Tuning a minibinder against a bacterial helix-turn-helix protein

The target, a bacterial helix-turn-helix protein: MENNDFYYTIWRKRRNVKLKEISQAIQISIPSLSRFERKKEINKDAYSYIKEKYDEFIKRYEMSEELCKKN

The starting design, an 82-residue minibinder: DDAESMKKREFRLSPDITMYVFRLKDGVLLIRIRHKDKVRLFMFQIGSPEARTILKNIVKYLKSVGYKMKLKELEEIIEEVN

Backbone model:
């Protein structure tokens, strides 16, 4: 479901998840997440790290939804 | 192999607030809090340096939605899952 330039923003907004909430969950600053979502210039190592943590957050968010539905 | 022992613990904190605690195989805790239609997810590695900060953020969030929980109460809940 990662299709286009604004995948992360779309994923987040569809679920009414605020950047502050993600920031607190994975300990990455709101400005850094904002630049990442907008594909602004970011150091290559920082980009890779943020992508890894954001993808992990998404995976675990969706997994927790599925686990709650099986009740 | 008991899948039920590795699933979730559910804590109905109030009529509008439910907290779910999931322990993953890699030592990560997921804490999912549903308040009405809004869901917040917190996650941290057990024993990591950021764990206490994230627990404080959970307490702060619960207070913001109307549920007073002390940090020690949250720590006790998490210990039950571990």
């Amino acid at each position: 479901m990662e299709n286009n330039d604004f995948y992360y923003t779309i994923w987040r907004k569809r679920r009414n998840v605020k950047l502050k909430e993600i920031s607190q969950a994975i300990q990455i600053s709101i400005p850094s997440l904002s630049r990442f979502e907008r594909k602004k210039e970011i150091n290559k190592d920082a980009y890779s790290y943020i992508k890894e943590k954001y993808d992990e957050f998404i995976k675990r968010y969706e997994m927790s939804e599925e686990l709650c539905k099986k009740n | 192999d008991d899948a039920e022992s590795m699933k979730k613990r559910e804590f109905r904190l109030s009529p509008d607030i439910t907290m779910y605690v999931f322990r993953l195989k890699d030592g990560v805790l997921l804490i999912r809090i549903r308040h009405k239609d809004k869901v917040r997810l917190f996650m941290f590695q057990i024993g990591s340096p950021e764990a206490r900060t994230i627990l404080k953020n959970i307490v702060k969030y619960l207070k913001s939605v109307g549920y007073k929980m002390k940090l020690k109460e949250l720590e006790e809940i998490i210990e039950e899952v571990n």

The binder laid a four-stranded sheet against a mostly helical site. There the target offered aromatic F57 and Y61, charged R60 and E65, small S64, and nonpolar M63, L67 and C68, with polar E21 and Q24 to one side. All structures and binding effects described here were computed, and none were measured. Each mutant was made from the current lead and compared with it.

The first mutant, E10L, left predicted affinity about the same. The glutamate, on the binder's first strand, had only grazed the target's N71, and leucine made no lasting contact. Trading charge for a greasy side chain probably mattered little with so little to touch. The starting design remained the lead.

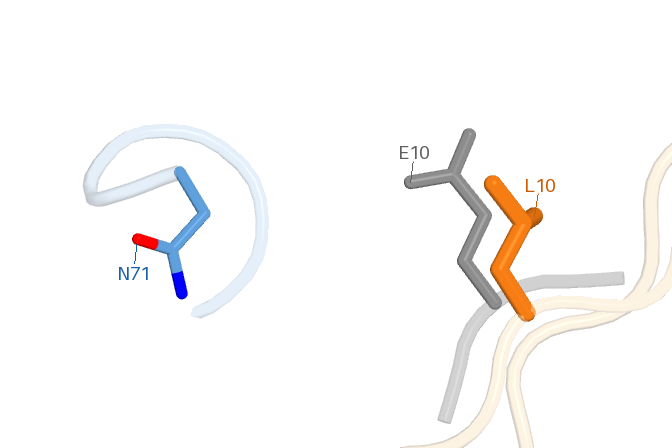
E10L beside the target's N71, with the old side chain in gray, the new one in orange and target residues in blue. Throughout, dashed lines are the polar contacts of just the one model drawn; the text counts only contacts that most of the models share.

M43W, on the fourth strand, was predicted to boost binding. Methionine had rested against the target's F57. Tryptophan kept that contact, reached A25, I26, E56 and R60, and formed a hydrogen bond with E56. Its broad ring system likely covered surface that the slimmer methionine had left open, while its ring NH could serve a polar partner. This mutant became the current lead.

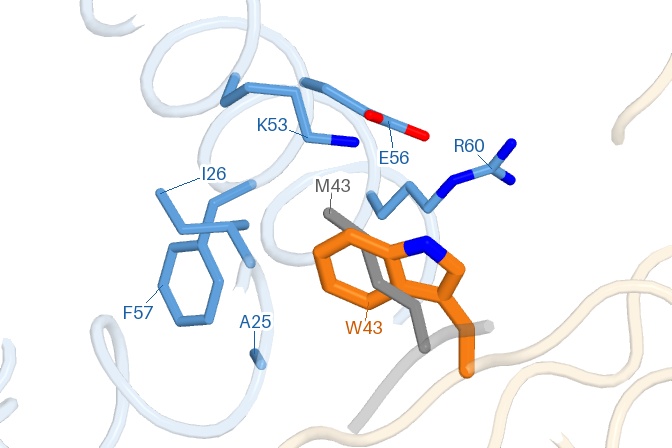
M43W among the target's A25, I26, K53, E56, F57 and R60.

With R32Q, on the third strand, predicted affinity was lower. Arginine had hydrogen bonded to the target's S64 and lain along both S64 and E65. Glutamine hydrogen bonded to both but no longer nestled against E65, which formed a salt bridge with the binder's R34. The new polar links apparently did not make up for losing arginine's long, charged side chain. The change was dropped.

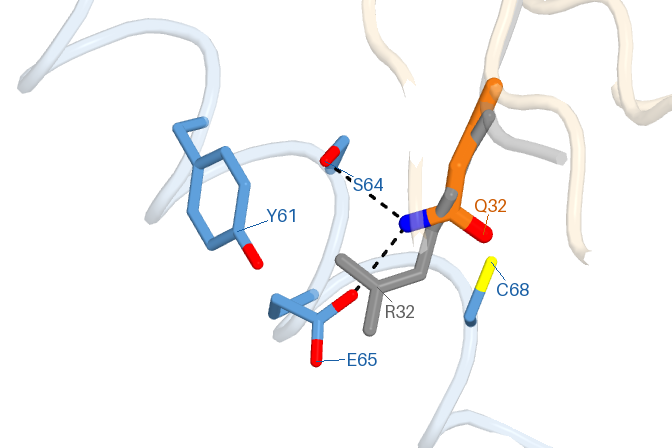
R32Q with the target's Y61, S64, E65 and C68.

I17T, on the second strand, was predicted to boost binding. Neither isoleucine nor threonine made a persistent contact with the target, so the interface does not explain the result. An indirect effect on the binder's sheet is possible, but that is a guess. T17 joined W43 in the current lead.

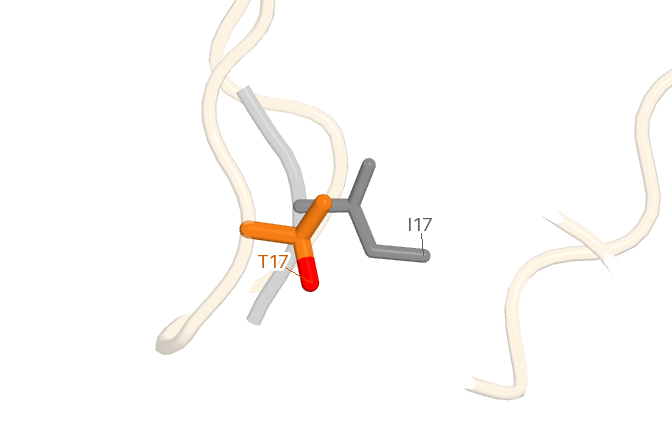
I17T, with no target residue close enough to be drawn.

Predicted affinity held roughly steady with L24E, also on the second strand. Leucine had touched the target's M63, whereas glutamate formed a salt bridge with the target's R60. Meanwhile the binder's D26 lost its own bridge to R60, and V28 lost contact with that arginine. Amid other small rearrangements, one acid seems simply to have replaced another as R60's partner. The lead kept L24.

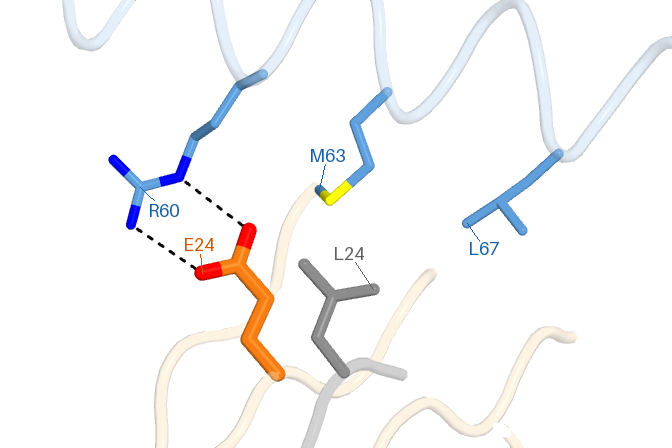
L24E near the target's R60, M63 and L67.

W43M, which restored the original methionine, was predicted to diminish binding. Tryptophan had spanned the target's A25, I26, E56, F57 and R60, while methionine reached A25, F57 and R60 but missed I26 and E56. Contacts gained elsewhere did not compensate. The comparison had now favored tryptophan in both directions, supporting the idea that this patch suits a large, flat side chain. W43 stayed.

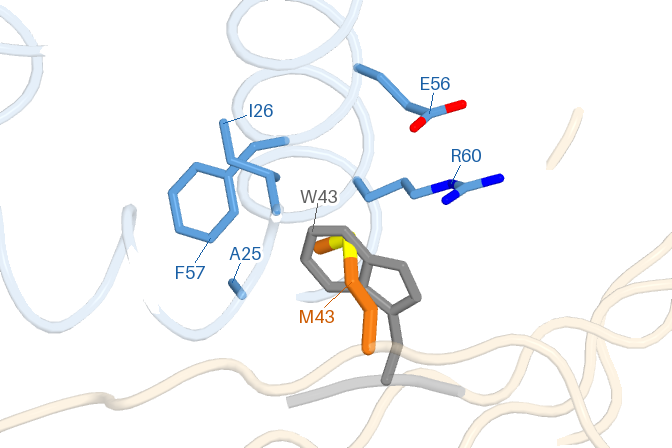
W43M against the target's A25, I26, E56, F57 and R60.

Predicted affinity was lower for F22M, on the second strand. Phenylalanine and methionine both leaned on the target's L67 and C68, so the identity of the partners does not account for the drop. A rigid aromatic ring may cover this nonpolar patch more snugly than a flexible chain can. F22 was retained.

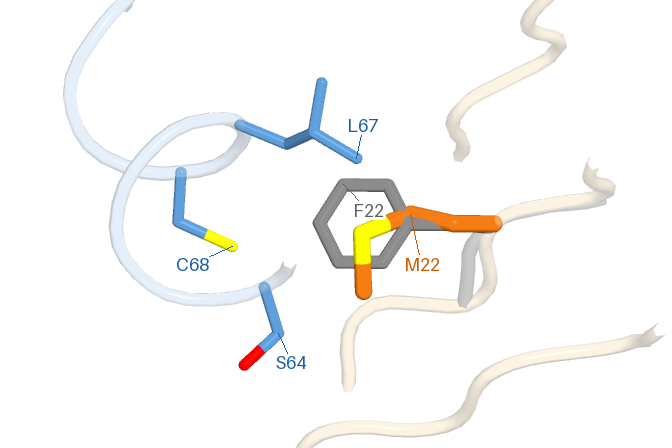
F22M alongside the target's S64, L67 and C68.

L41Q, on the fourth strand, was predicted to diminish binding sharply. Leucine had sat against the target's R60 and Y61. With glutamine, the complex could not be modelled reliably, so there are no new contacts to interpret. A plausible reason is that a polar amide is costly to bury beside an aromatic ring and the hydrocarbon stem of an arginine. The mutant was set aside.

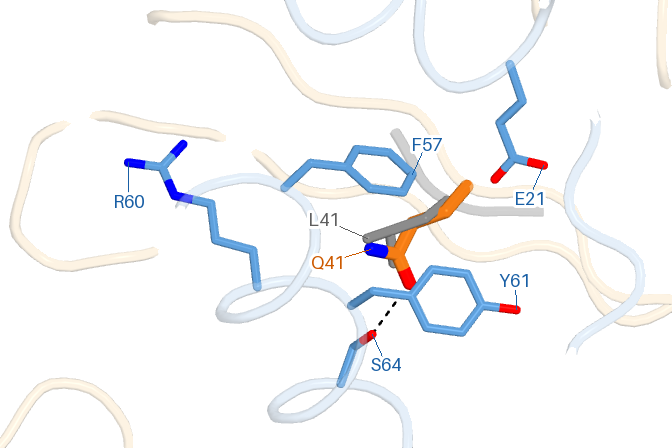
L41Q with the target's E21, F57, R60, Y61 and S64.

Next door, R40H made little difference to predicted binding. Like arginine, histidine lay against the target's E21 and hydrogen bonded to Q24. The binder's K38 lost its salt bridge to E21 and its hydrogen bond to the backbone of the target's N16, while a few nonpolar contacts appeared elsewhere. Histidine seemed able to do arginine's local job, but offered no advantage, and the lead kept R40.

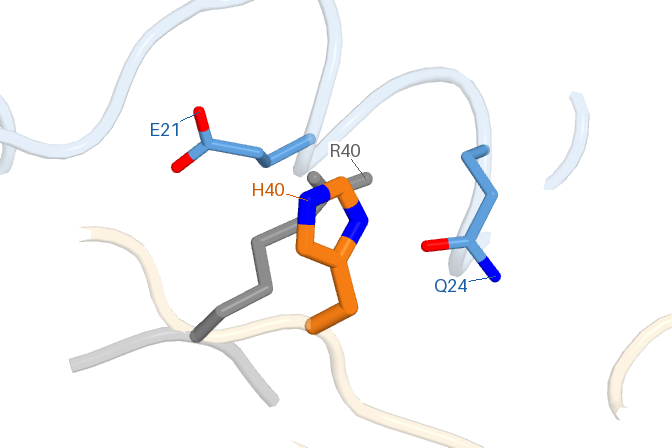
R40H facing the target's E21 and Q24.

The R32K mutant had lower predicted affinity. Lysine formed a salt bridge with the target's E65 and touched C68, but gave up arginine's hydrogen bond and close fit with S64. The binder's K38 and R40 also lost contacts with the target's E21. Glutamine had kept the S64 bond and lysine had kept the charge, yet both fell short, suggesting that arginine's combination of reach, charge and hydrogen bonding was what counted. R32 stayed.

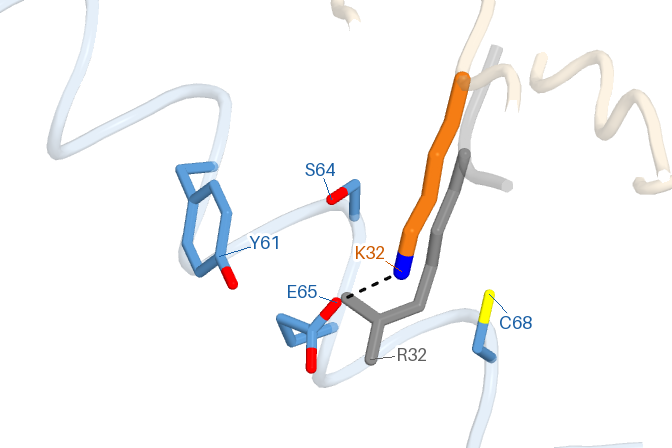
R32K with the target's Y61, S64, E65 and C68.

L41I was predicted to boost binding by a large margin. Leucine had contacted the target's R60 and Y61, and isoleucine held both while also engaging F57. The binder's L30 picked up the target's M63, and its K8 gained a hydrogen bond to the backbone of L67. Isoleucine is as hydrophobic as leucine but branches closer to the backbone, which suits a strand and may have seated it better among the aromatic rings. The F57 contact is unlikely to be the whole story, since leucine had made it in some earlier mutants that did not improve. This became the current lead, carrying T17, I41 and W43.

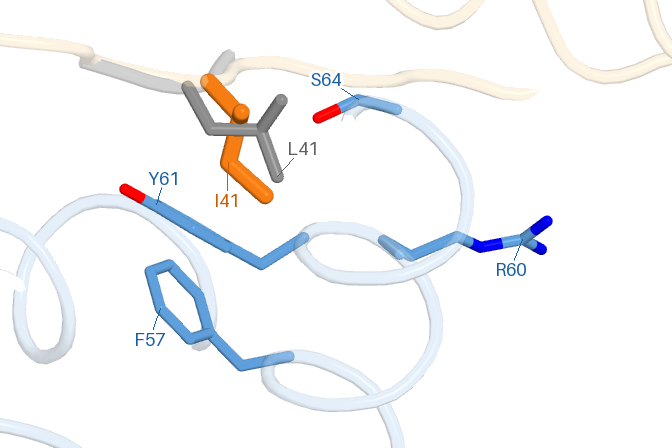
L41I among the target's F57, R60, Y61 and S64.

D1I, at the binder's N-terminus, had no appreciable effect on predicted affinity. Aspartate had made no regular contact, while isoleucine settled against the target's K59 and M63. Chain ends tend to be mobile, which may be why the added contact was worth so little. The change was not carried forward.

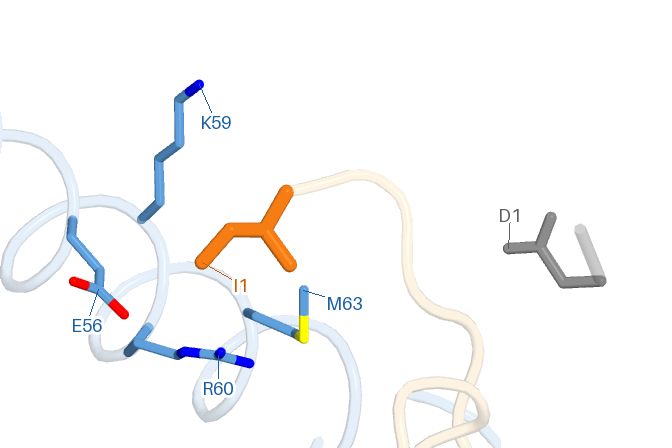
D1I near the target's E56, K59, R60 and M63, with the old binder laid onto the new pose.

For K8M, on the first strand, predicted binding was essentially unchanged. Lysine had hydrogen bonded to the backbone of the target's L67 and K70, and methionine instead rested against N71. These contacts lay at the target's tail, where exposed hydrogen bonds compete with water and probably add little. The lead kept K8.

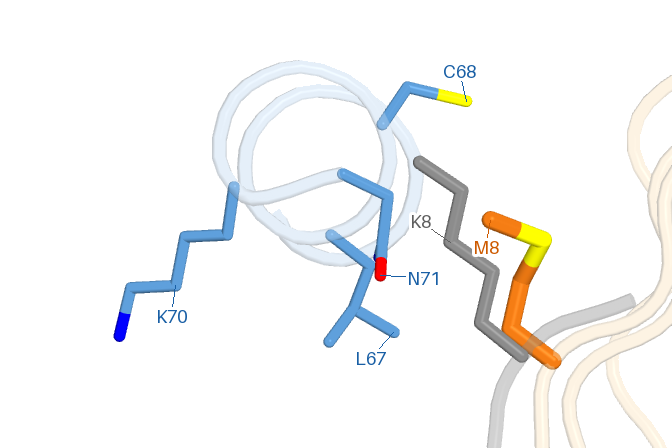
K8M by the target's L67, C68, K70 and N71.

E76K reversed a charge on the binder's second helix and left predicted affinity about where it was. Neither side chain engaged the target, consistent with a position away from the interface. E76 remained.

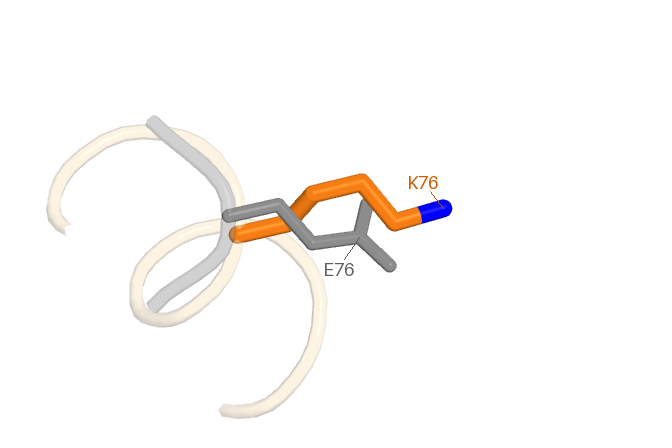
E76K, with no target residue near enough to show.

Predicted affinity was also similar with V28I, on the third strand. Valine and isoleucine both lay against the target's R60, and the extra carbon found no new partner. Either branched side chain appeared adequate there, and V28 was kept.

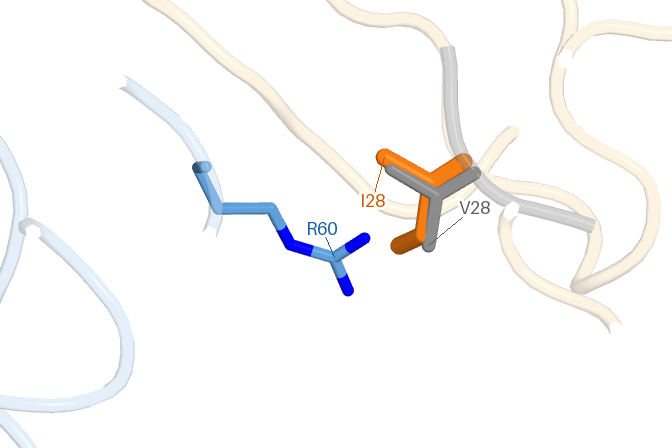
V28I next to the target's R60.

F42Y, on the fourth strand, was predicted to diminish binding. Phenylalanine had only brushed the target's Q24, and tyrosine had no consistent contact. The binder's N57, on its first helix, also lost touch with Q24. The added hydroxyl may have disturbed how that helix sat against the sheet, though such slim contacts leave the cause uncertain. The lead kept F42.

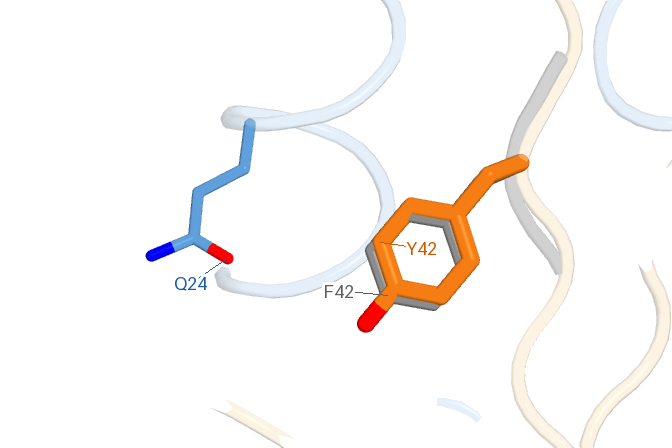
F42Y near the target's Q24.

The best design overall carried I17T, L41I and M43W. Its predicted affinity was far higher than that of the starting design, and its interface was modelled with confidence.

The final sequence: DDAESMKKREFRLSPDTTMYVFRLKDGVLLIRIRHKDKVRIFWFQIGSPEARTILKNIVKYLKSVGYKMKLKELEEIIEEVN

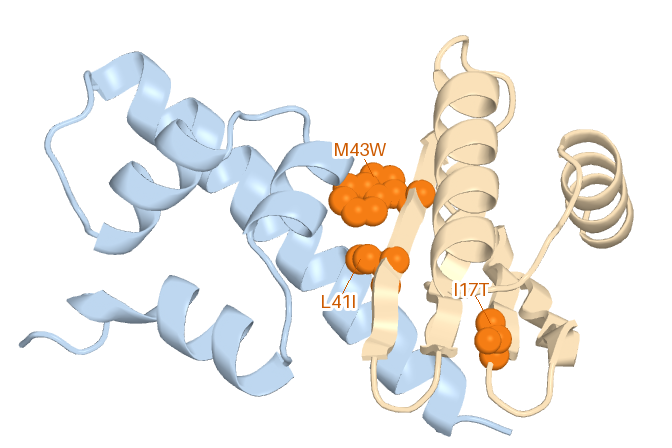
The final complex, with the target in pale blue, the binder in pale orange and the side chains that differ from the start as orange spheres.

The predictions favor a binder that fits closely around the target's F57, R60 and Y61. Binder position 41 did best with isoleucine, a hydrophobic side chain branched near the backbone, and position 43 with tryptophan, broad enough to stretch from the target's A25 and I26 to E56. Further along the site, they favor an aromatic phenylalanine at binder position 22 over the target's L67 and C68, and arginine at position 32 against S64 and E65. Threonine was preferred at binder position 17, for reasons the contacts do not reveal.

The supporting positions were more forgiving. Binder position 28 accepted valine or isoleucine, position 40 arginine or histidine, and position 24 leucine or glutamate, while the changes at 1, 8, 10 and 76 made little predicted difference. The predictions argue most strongly against polar glutamine at binder position 41, and also against methionine at 22 or 43, lysine or glutamine at 32, and tyrosine at 42. A new salt bridge or an extra contact at the rim was not enough to raise predicted affinity, and the gains that could be traced to the interface came from better-shaped hydrophobic side chains near the target's F57.